# Side-chain substitutions in a minibinder against YtkD

The starting design was a helical minibinder of 63 residues, modelled against a helix and a neighbouring loop of the nucleoside triphosphatase YtkD from Bacillaceae.

Target sequence: MKQFIDQRGCQVRIVFGEEASLSPTAKHVWIVCRYQGKWLLTNHRKRGWEFPGGKVEERESAVEAAKREVYEETGARLEAVHYLGQYEVACQQETMYKNIYFATVKELQQKDDYLETAGPVLLESFPAAVAKDERFSFIMQDQVLPLVLAEIVRKGLLAE

Starting binder: SKRRTLMKFVIEVMDILAPPEQIKEIKKELYKLMPNFDGFMSLAKEVFEKNGYNFDDIYDTAS

Here is the predicted structure of the unmutated complex.
């Protein structure tokens, strides 16, 4: 388990493993997506470039939410979905729990409307100092991203 | 060896976290430094920290 303070002063805890959980009622998903050797992000209209994510809806599993959010925000249909773990963001009076997935993309469809986002962003590589790059959402600018990417490597999930 | 496995892991993560143009020459040097574990880790640490990453977190992930 790793702990740190994010850019907003919130306490973050993160755990990895197929049965790793901080809360059994985690209501959010965050999905690191890979398409044809590139990272698939979405351009959130307010936050900027980020991996897709969102709230789990009523009568929806976390995996179903992951597939729905990726499709809504990018037009991508997923091939494989791997649970990596969970992270907690504890601010002064609010705590959020996010289920972390790694997913491979089968196909990327162009849509007329991506709702809260301006649609997909494909990155062949990350730029230097993502934490200082104003194109990226603040959720990409703490230690969650590098820790999750290292876990993806450790599990051998990029061997394609 | 455990050290060789760790060094390969570090290179793989560096490939993801650093821009290709920044690390192309550095990767060649890291491969040459694999027989010199301390030299390898010192250079790797500099690269990760230059890109704003905590190298100890990457090291801990491998253990």

The binder's first helix laid Phe9, Glu12, Val13, Ile16 and Leu17 across a mostly hydrophobic target patch that included Trp39, Pro146, Leu149, Ala150 and Val153. Binder Pro19 met the target loop at Pro127 and Ala128, while Asp57 and Asp60, in the binder's fourth helix, formed salt bridges with target Lys2. All structures and changes in binding here were computed, not measured.

## Step 1: Asparagine 54 to tryptophan

The binder with asparagine 54 to tryptophan was predicted to bind less avidly than the starting design. This loop position went from grazing target Gln143 to resting against it, and binder Ile58 reached target Pro146. Those added contacts do not explain the loss.

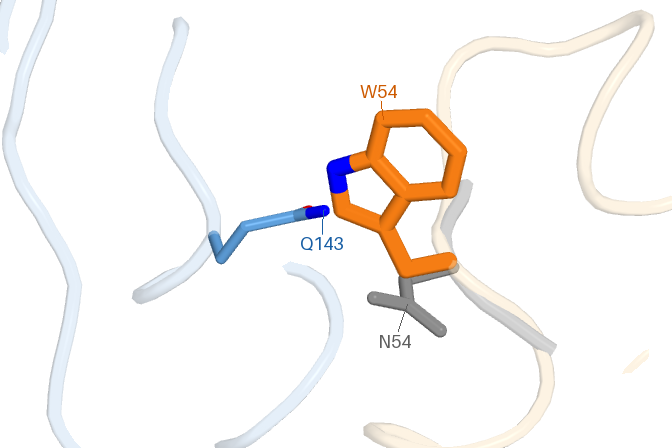
Asparagine 54 to tryptophan beside target Gln143, with the old side chain gray, the new one orange and the target blue. The close-ups each come from a single predicted structure, whose polar contacts are dashed; the text follows the consensus of the predictions, so the two can differ.

## Step 2: Phenylalanine 9 to arginine

Changing phenylalanine 9 to arginine gave a far stronger predicted binder. This first-helix position gave up target Ala150, stayed against Val153 and Arg154, and gained a hydrogen bond to the Arg154 backbone. Arginine's flexible, hydrophobic stem and polar tip plausibly suited this edge of the patch. Backbone hydrogen bonds also appeared with target Phe126, Gln143 and Lys2, although binder Asp57 lost its salt bridge. This became the working design.

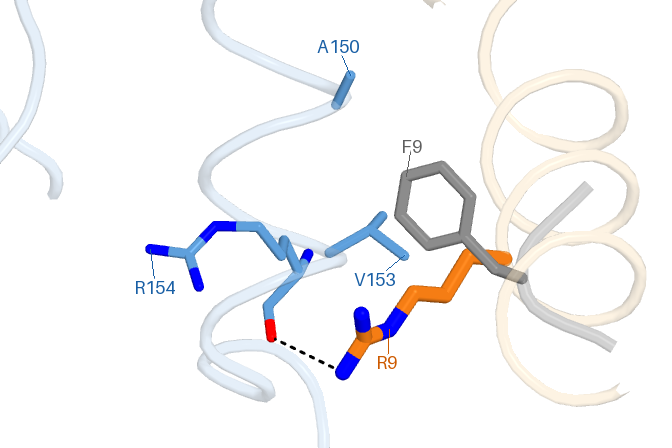
Phenylalanine 9 to arginine, with target Ala150, Val153 and Arg154.

## Step 3: Arginine 9 to lysine, valine 13 to glycine, isoleucine 58 to valine

With these substitutions, predicted affinity fell far below that of the working design. No reliable placement on the target emerged. Glycine removed the side chain that had covered target Ala150 and Val153 and tends to destabilize helices, making it a suspect, though the other substitutions also shortened interface residues.

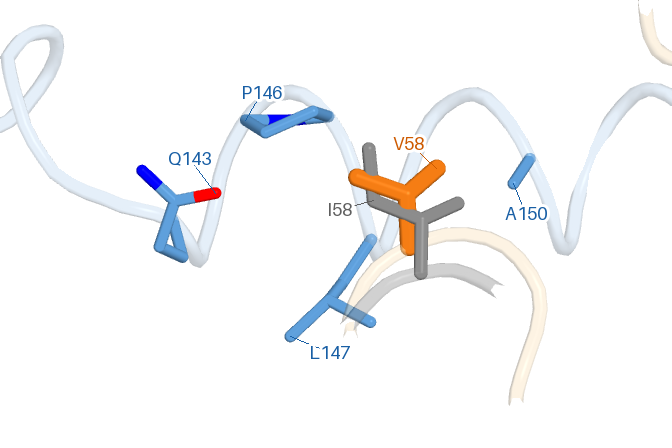
Isoleucine 58 to valine, overlaid on the earlier pose near target Pro146 and Ala150.

## Step 4: Glutamate 12 to lysine, isoleucine 16 to valine, tyrosine 53 to threonine

This variant was expected to bind far less avidly than the working design. Binder Lys12 gained a salt bridge to target Glu160, and Thr53 stayed against target Pro146. However, the smaller Val16 lost target Phe126, and binder Arg9 lost its hydrogen bond. The new charge pair apparently could not compensate.

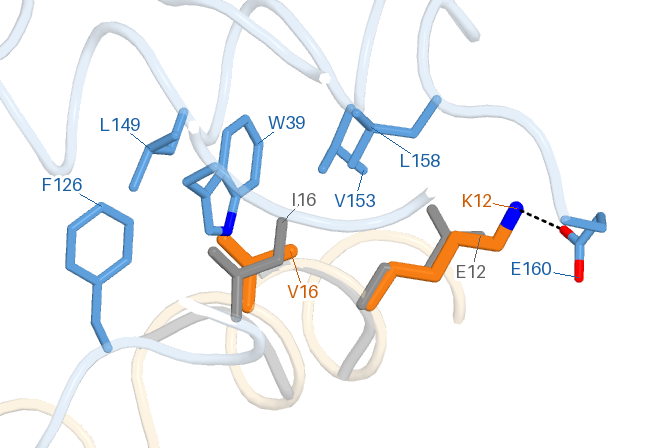
Isoleucine 16 to valine and glutamate 12 to lysine, with target Trp39, Phe126 and Glu160.

## Step 5: Isoleucine 16 to tryptophan

Changing isoleucine 16 to tryptophan left a weaker predicted binder than the working design. Tryptophan kept target Trp39, Leu149 and the backbone hydrogen bond with Phe126, but its side chain leaned on Leu158 in place of Phe126. The bulky indole may have fitted this hollow less comfortably.

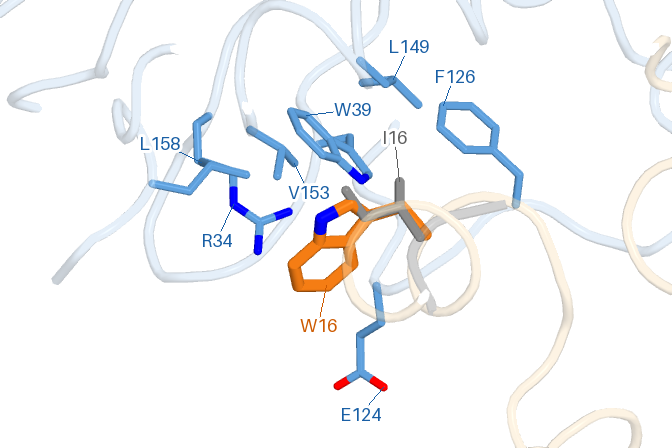
Isoleucine 16 to tryptophan among target Trp39, Phe126, Leu149 and Leu158.

## Step 6: Leucine 17 to isoleucine, asparagine 54 to aspartate, isoleucine 58 to histidine

Computed affinity dropped sharply relative to the working design, and the binder sat differently. Its residue 17 traded target Leu149 for Ala150, Asp54 lacked the hydrogen bond to target Gln143, and His58 left target Pro146. Disturbing two hydrophobic neighbours of that proline may have unseated the binder.

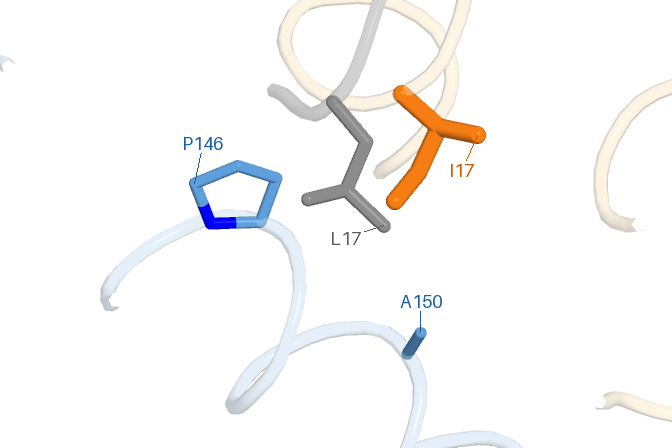
Leucine 17 to isoleucine near target Pro146 and Ala150, with the old binder overlaid on the new pose.

## Step 7: Proline 19 to alanine, proline 20 to leucine, tyrosine 53 to methionine

The binder carrying these substitutions was predicted to bind far less avidly than the working design, and its position on the target was uncertain. Binder Pro19 had rested on target Pro127 and Ala128, and Tyr53 on target Pro146. Removing the binder's two prolines may also have loosened the turn into its second helix.

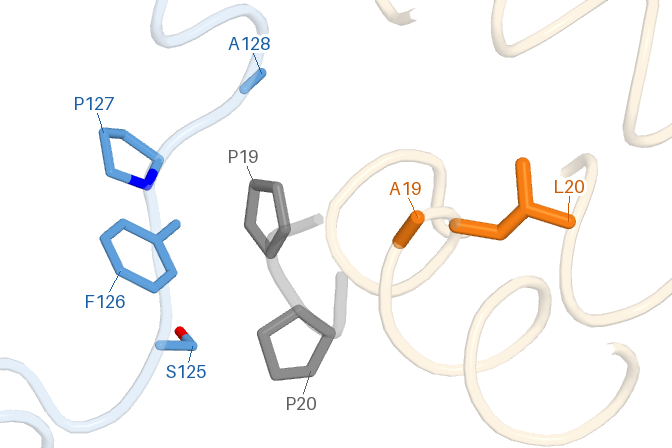
Proline 19 to alanine and proline 20 to leucine, overlaid on the earlier pose beside target Ser125 through Ala128.

## Step 8: Isoleucine 16 to alanine

Changing isoleucine 16 to alanine made a far weaker predicted binder than the working design. Packing against target Trp39, Phe126 and Leu149 gave way to a backbone hydrogen bond to Trp39. The binder shifted, picking up contacts elsewhere but pulling its Arg9 off target Val153 and Arg154. This suggests that hydrophobic bulk at position 16 anchored the first helix.

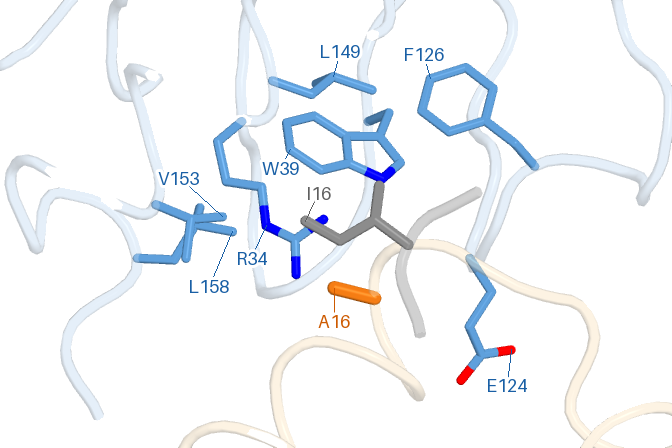
Isoleucine 16 to alanine, with target Trp39, Phe126 and Leu149.

## Step 9: Arginine 9 to methionine, alanine 18 to serine, asparagine 51 to leucine

Predicted affinity roughly matched that of the working design, which was retained. Binder Met9 lay against target Val153 and Arg154 without a hydrogen bond, while binder Ser18 and Leu51 only skimmed the target. A long, flexible side chain at position 9 may therefore matter more than its charge, though the other substitutions could have masked a difference.

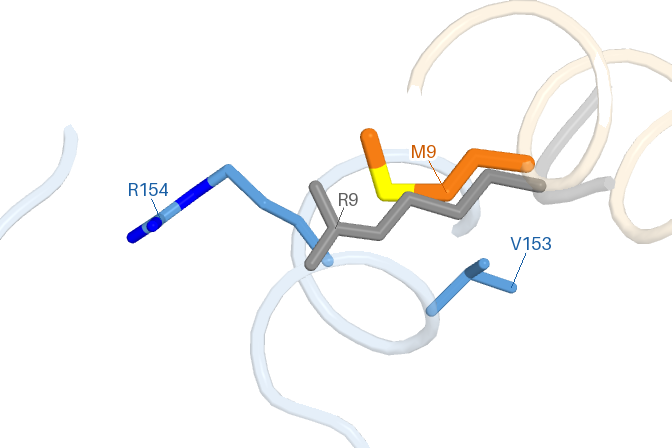
Arginine 9 to methionine beside target Val153 and Arg154.

## Step 10: Glutamate 12 to glutamine, isoleucine 16 to phenylalanine, alanine 18 to phenylalanine

This combination was expected to bind more avidly than the working design, and replaced it. Binder Gln12 kept target Val153 while shedding a negative charge. The ring at position 16 held target Trp39 and exchanged packing against Phe126 and Leu149 for Val153 and Leu158. Binder Phe18 reached target Ala128. This step alone could not apportion the credit.

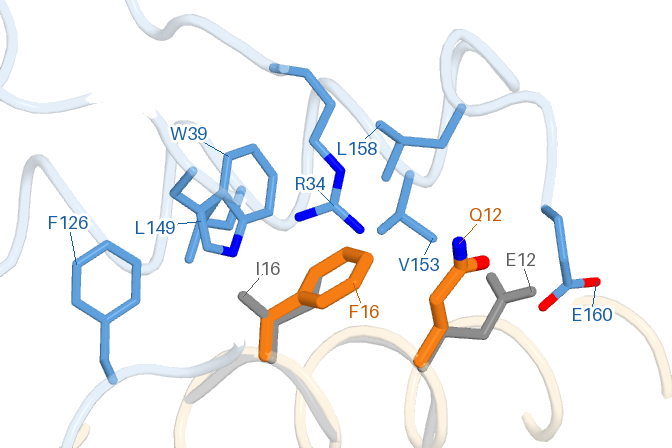
Isoleucine 16 to phenylalanine and glutamate 12 to glutamine, with target Trp39, Val153, Leu158 and Glu160.

## Step 11: Phenylalanine 16 to isoleucine

Returning phenylalanine 16 to isoleucine left a weaker predicted binder than the new working design. Isoleucine recovered its packing with target Phe126 and Leu149 but gave up Val153 and Leu158, and binder Leu17 lost target Pro146. In this background, phenylalanine seemed to fill the site better.

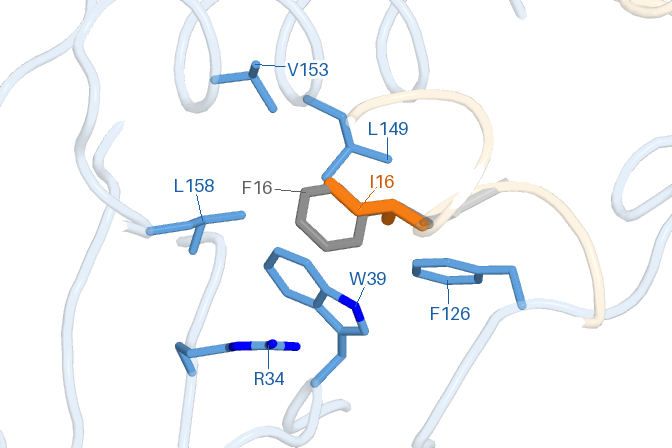
Phenylalanine 16 to isoleucine among target Trp39, Phe126, Leu149 and Val153.

## Step 12: Phenylalanine 16 to isoleucine, glutamine 22 to leucine, leucine 33 to proline

Modelled affinity decreased relative to the working design. Binder Ile16 now lacked the backbone hydrogen bond with target Phe126. Position 22 still only brushed target Ala128, and position 33 remained off the interface. Proline could have strained the second helix, but the isoleucine substitution had already been unfavorable alone.

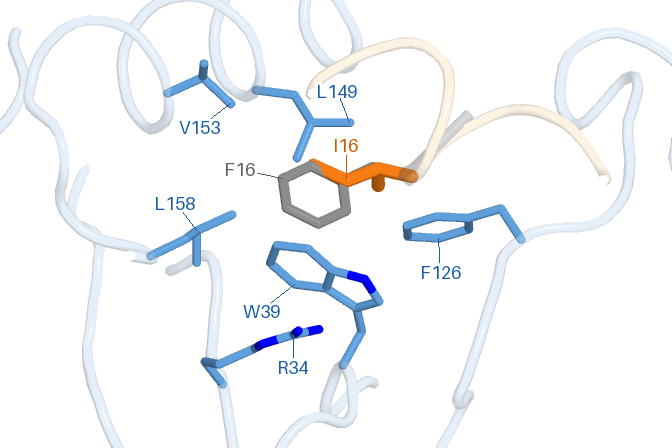
Phenylalanine 16 to isoleucine, with target Trp39, Phe126 and Leu149.

## Step 13: Arginine 9 to tyrosine, phenylalanine 18 to serine, glycine 52 to asparagine

This binder was predicted to bind far less avidly than the working design. Its Tyr9 contacted target Ala150, Val153 and Arg154 without arginine's hydrogen bond, much like the original phenylalanine. Binder Ser18 exchanged target Ala128 for a backbone hydrogen bond to Ser125, and position 52 kept its bond to target Gln143. The return of a ring at position 9 was a plausible cause, though not isolated here.

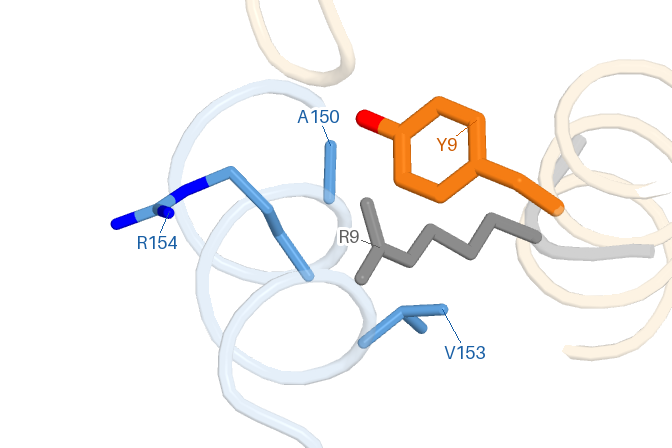
Arginine 9 to tyrosine beside target Ala150, Val153 and Arg154.

## Step 14: Asparagine 54 to arginine, isoleucine 58 to methionine, aspartate 60 to proline

Swapping these in gave a weaker predicted binder than the working design. Binder Arg54 added packing against target Gln143, and Met58 extended to target Ala150. However, binder Thr61 came away from the target's Phe16, Ala150 and Glu151, perhaps because the adjacent proline distorted the fourth helix.

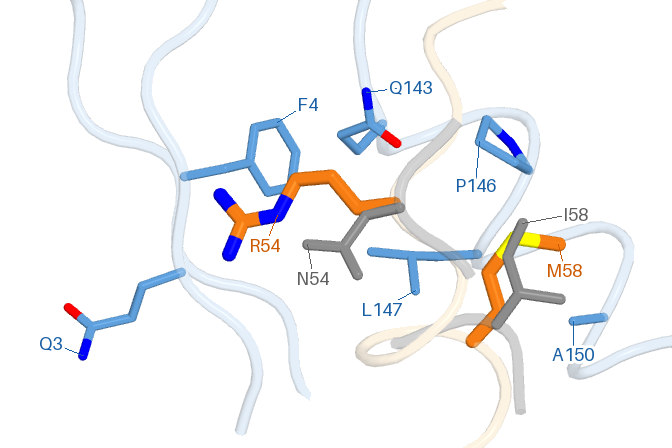
Isoleucine 58 to methionine and asparagine 54 to arginine, with target Gln143, Pro146 and Ala150.

## Step 15: Arginine 9 to aspartate, aspartate 57 to tyrosine, aspartate 60 to serine

Predicted affinity fell steeply relative to the working design. The binder's short Asp9 kept target Val153 but lost Arg154. Binder Tyr57 reached target Phe4, yet both acidic side chains near target Lys2 were gone. Lost reach at one site and lost charge complementarity at the other could both have contributed.

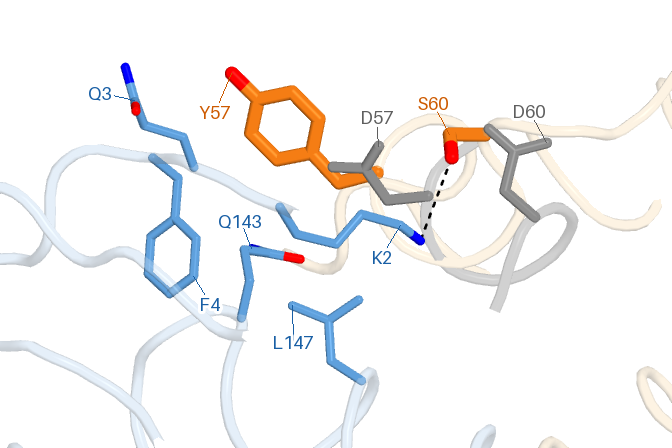
Aspartate 57 to tyrosine and aspartate 60 to serine near target Lys2 and Phe4.

## Step 16: Glutamine 12 to glutamate

The binder with glutamine 12 to glutamate was expected to bind far less avidly than the working design. Both side chains touched target Val153 and are similar in size, which points to charge, possibly repulsion from nearby target Glu160. Binder Phe18 also lost target Ala128. This reversal suggested that glutamine had contributed to the gain in step 10.

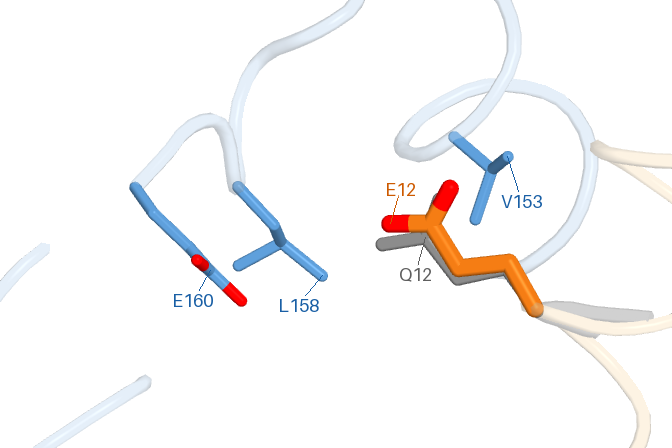
Glutamine 12 to glutamate, with target Val153, Leu158 and Glu160.

## Step 17: Methionine 7 to glutamine

Changing methionine 7 to glutamine left a far weaker predicted binder than the working design. Neither residue made lasting contact with the target, so direct interactions do not explain it. Binder Phe18, Asp57 and Thr61 all lost some packing, hinting that methionine supported the binder's own fold.

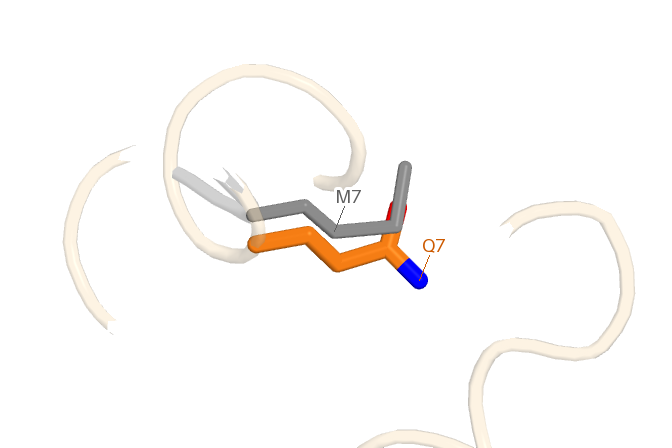
Methionine 7 to glutamine, with no target residue near enough to show.

## Step 18: Phenylalanine 16 to isoleucine, phenylalanine 18 to alanine, tyrosine 59 to alanine

Predicted affinity increased relative to the working design, and all three substitutions were kept. Binder Ile16 again nestled against target Trp39, Phe126 and Leu149. Binder Ala18 gave up target Ala128 but formed backbone hydrogen bonds with Ser125 and Phe126. Binder Leu17 also reached target Phe126, and Asp60 formed a salt bridge with target Lys2.

Since isoleucine alone had been unfavorable, one or both alanines presumably tipped the balance. Position 59 was off the interface before and after, so any effect there was probably indirect.

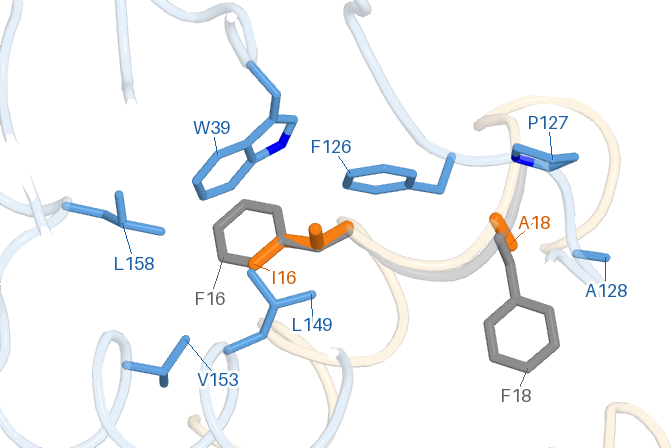
Phenylalanine 16 to isoleucine and phenylalanine 18 to alanine, with target Trp39, Phe126, Ala128 and Leu149.

## The resulting design

Step 18 gave the best design overall, predicted to bind far more strongly than the start. Its net substitutions were phenylalanine 9 to arginine, glutamate 12 to glutamine and tyrosine 59 to alanine.

Final binder: SKRRTLMKRVIQVMDILAPPEQIKEIKKELYKLMPNFDGFMSLAKEVFEKNGYNFDDIADTAS

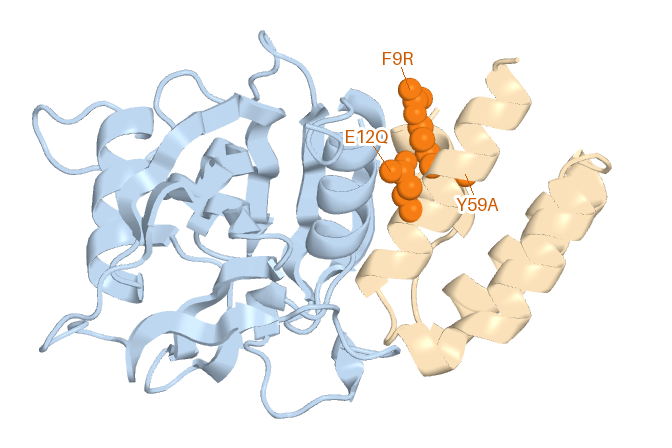
The final complex, with the target pale blue, the binder pale orange and side chains differing from the start as orange spheres.

## What this target wants from a binder

The predictions favored an interface carried by the binder's first helix, with hydrophobic Val13, Ile16 and Leu17 at its centre. Position 16 suited isoleucine or phenylalanine, whereas alanine appeared much too small and tryptophan too large. Position 9 favored long, flexible arginine against target Val153 and Arg154, with methionine tolerated in one combination. At position 12, neutral glutamine was strongly preferred to glutamate.

Around that centre, the best model kept binder Ala18 and Pro19 against the target loop, binder Tyr53 and Ile58 over target Pro146, and acidic side chains near target Lys2. These preferences are less certain, because those positions changed only in groups.

The predictions argued against an aromatic ring at position 9, a negative charge at position 12 and polar glutamine in place of Met7. More tentatively, they also disfavored introducing glycine or proline into the binder's helices.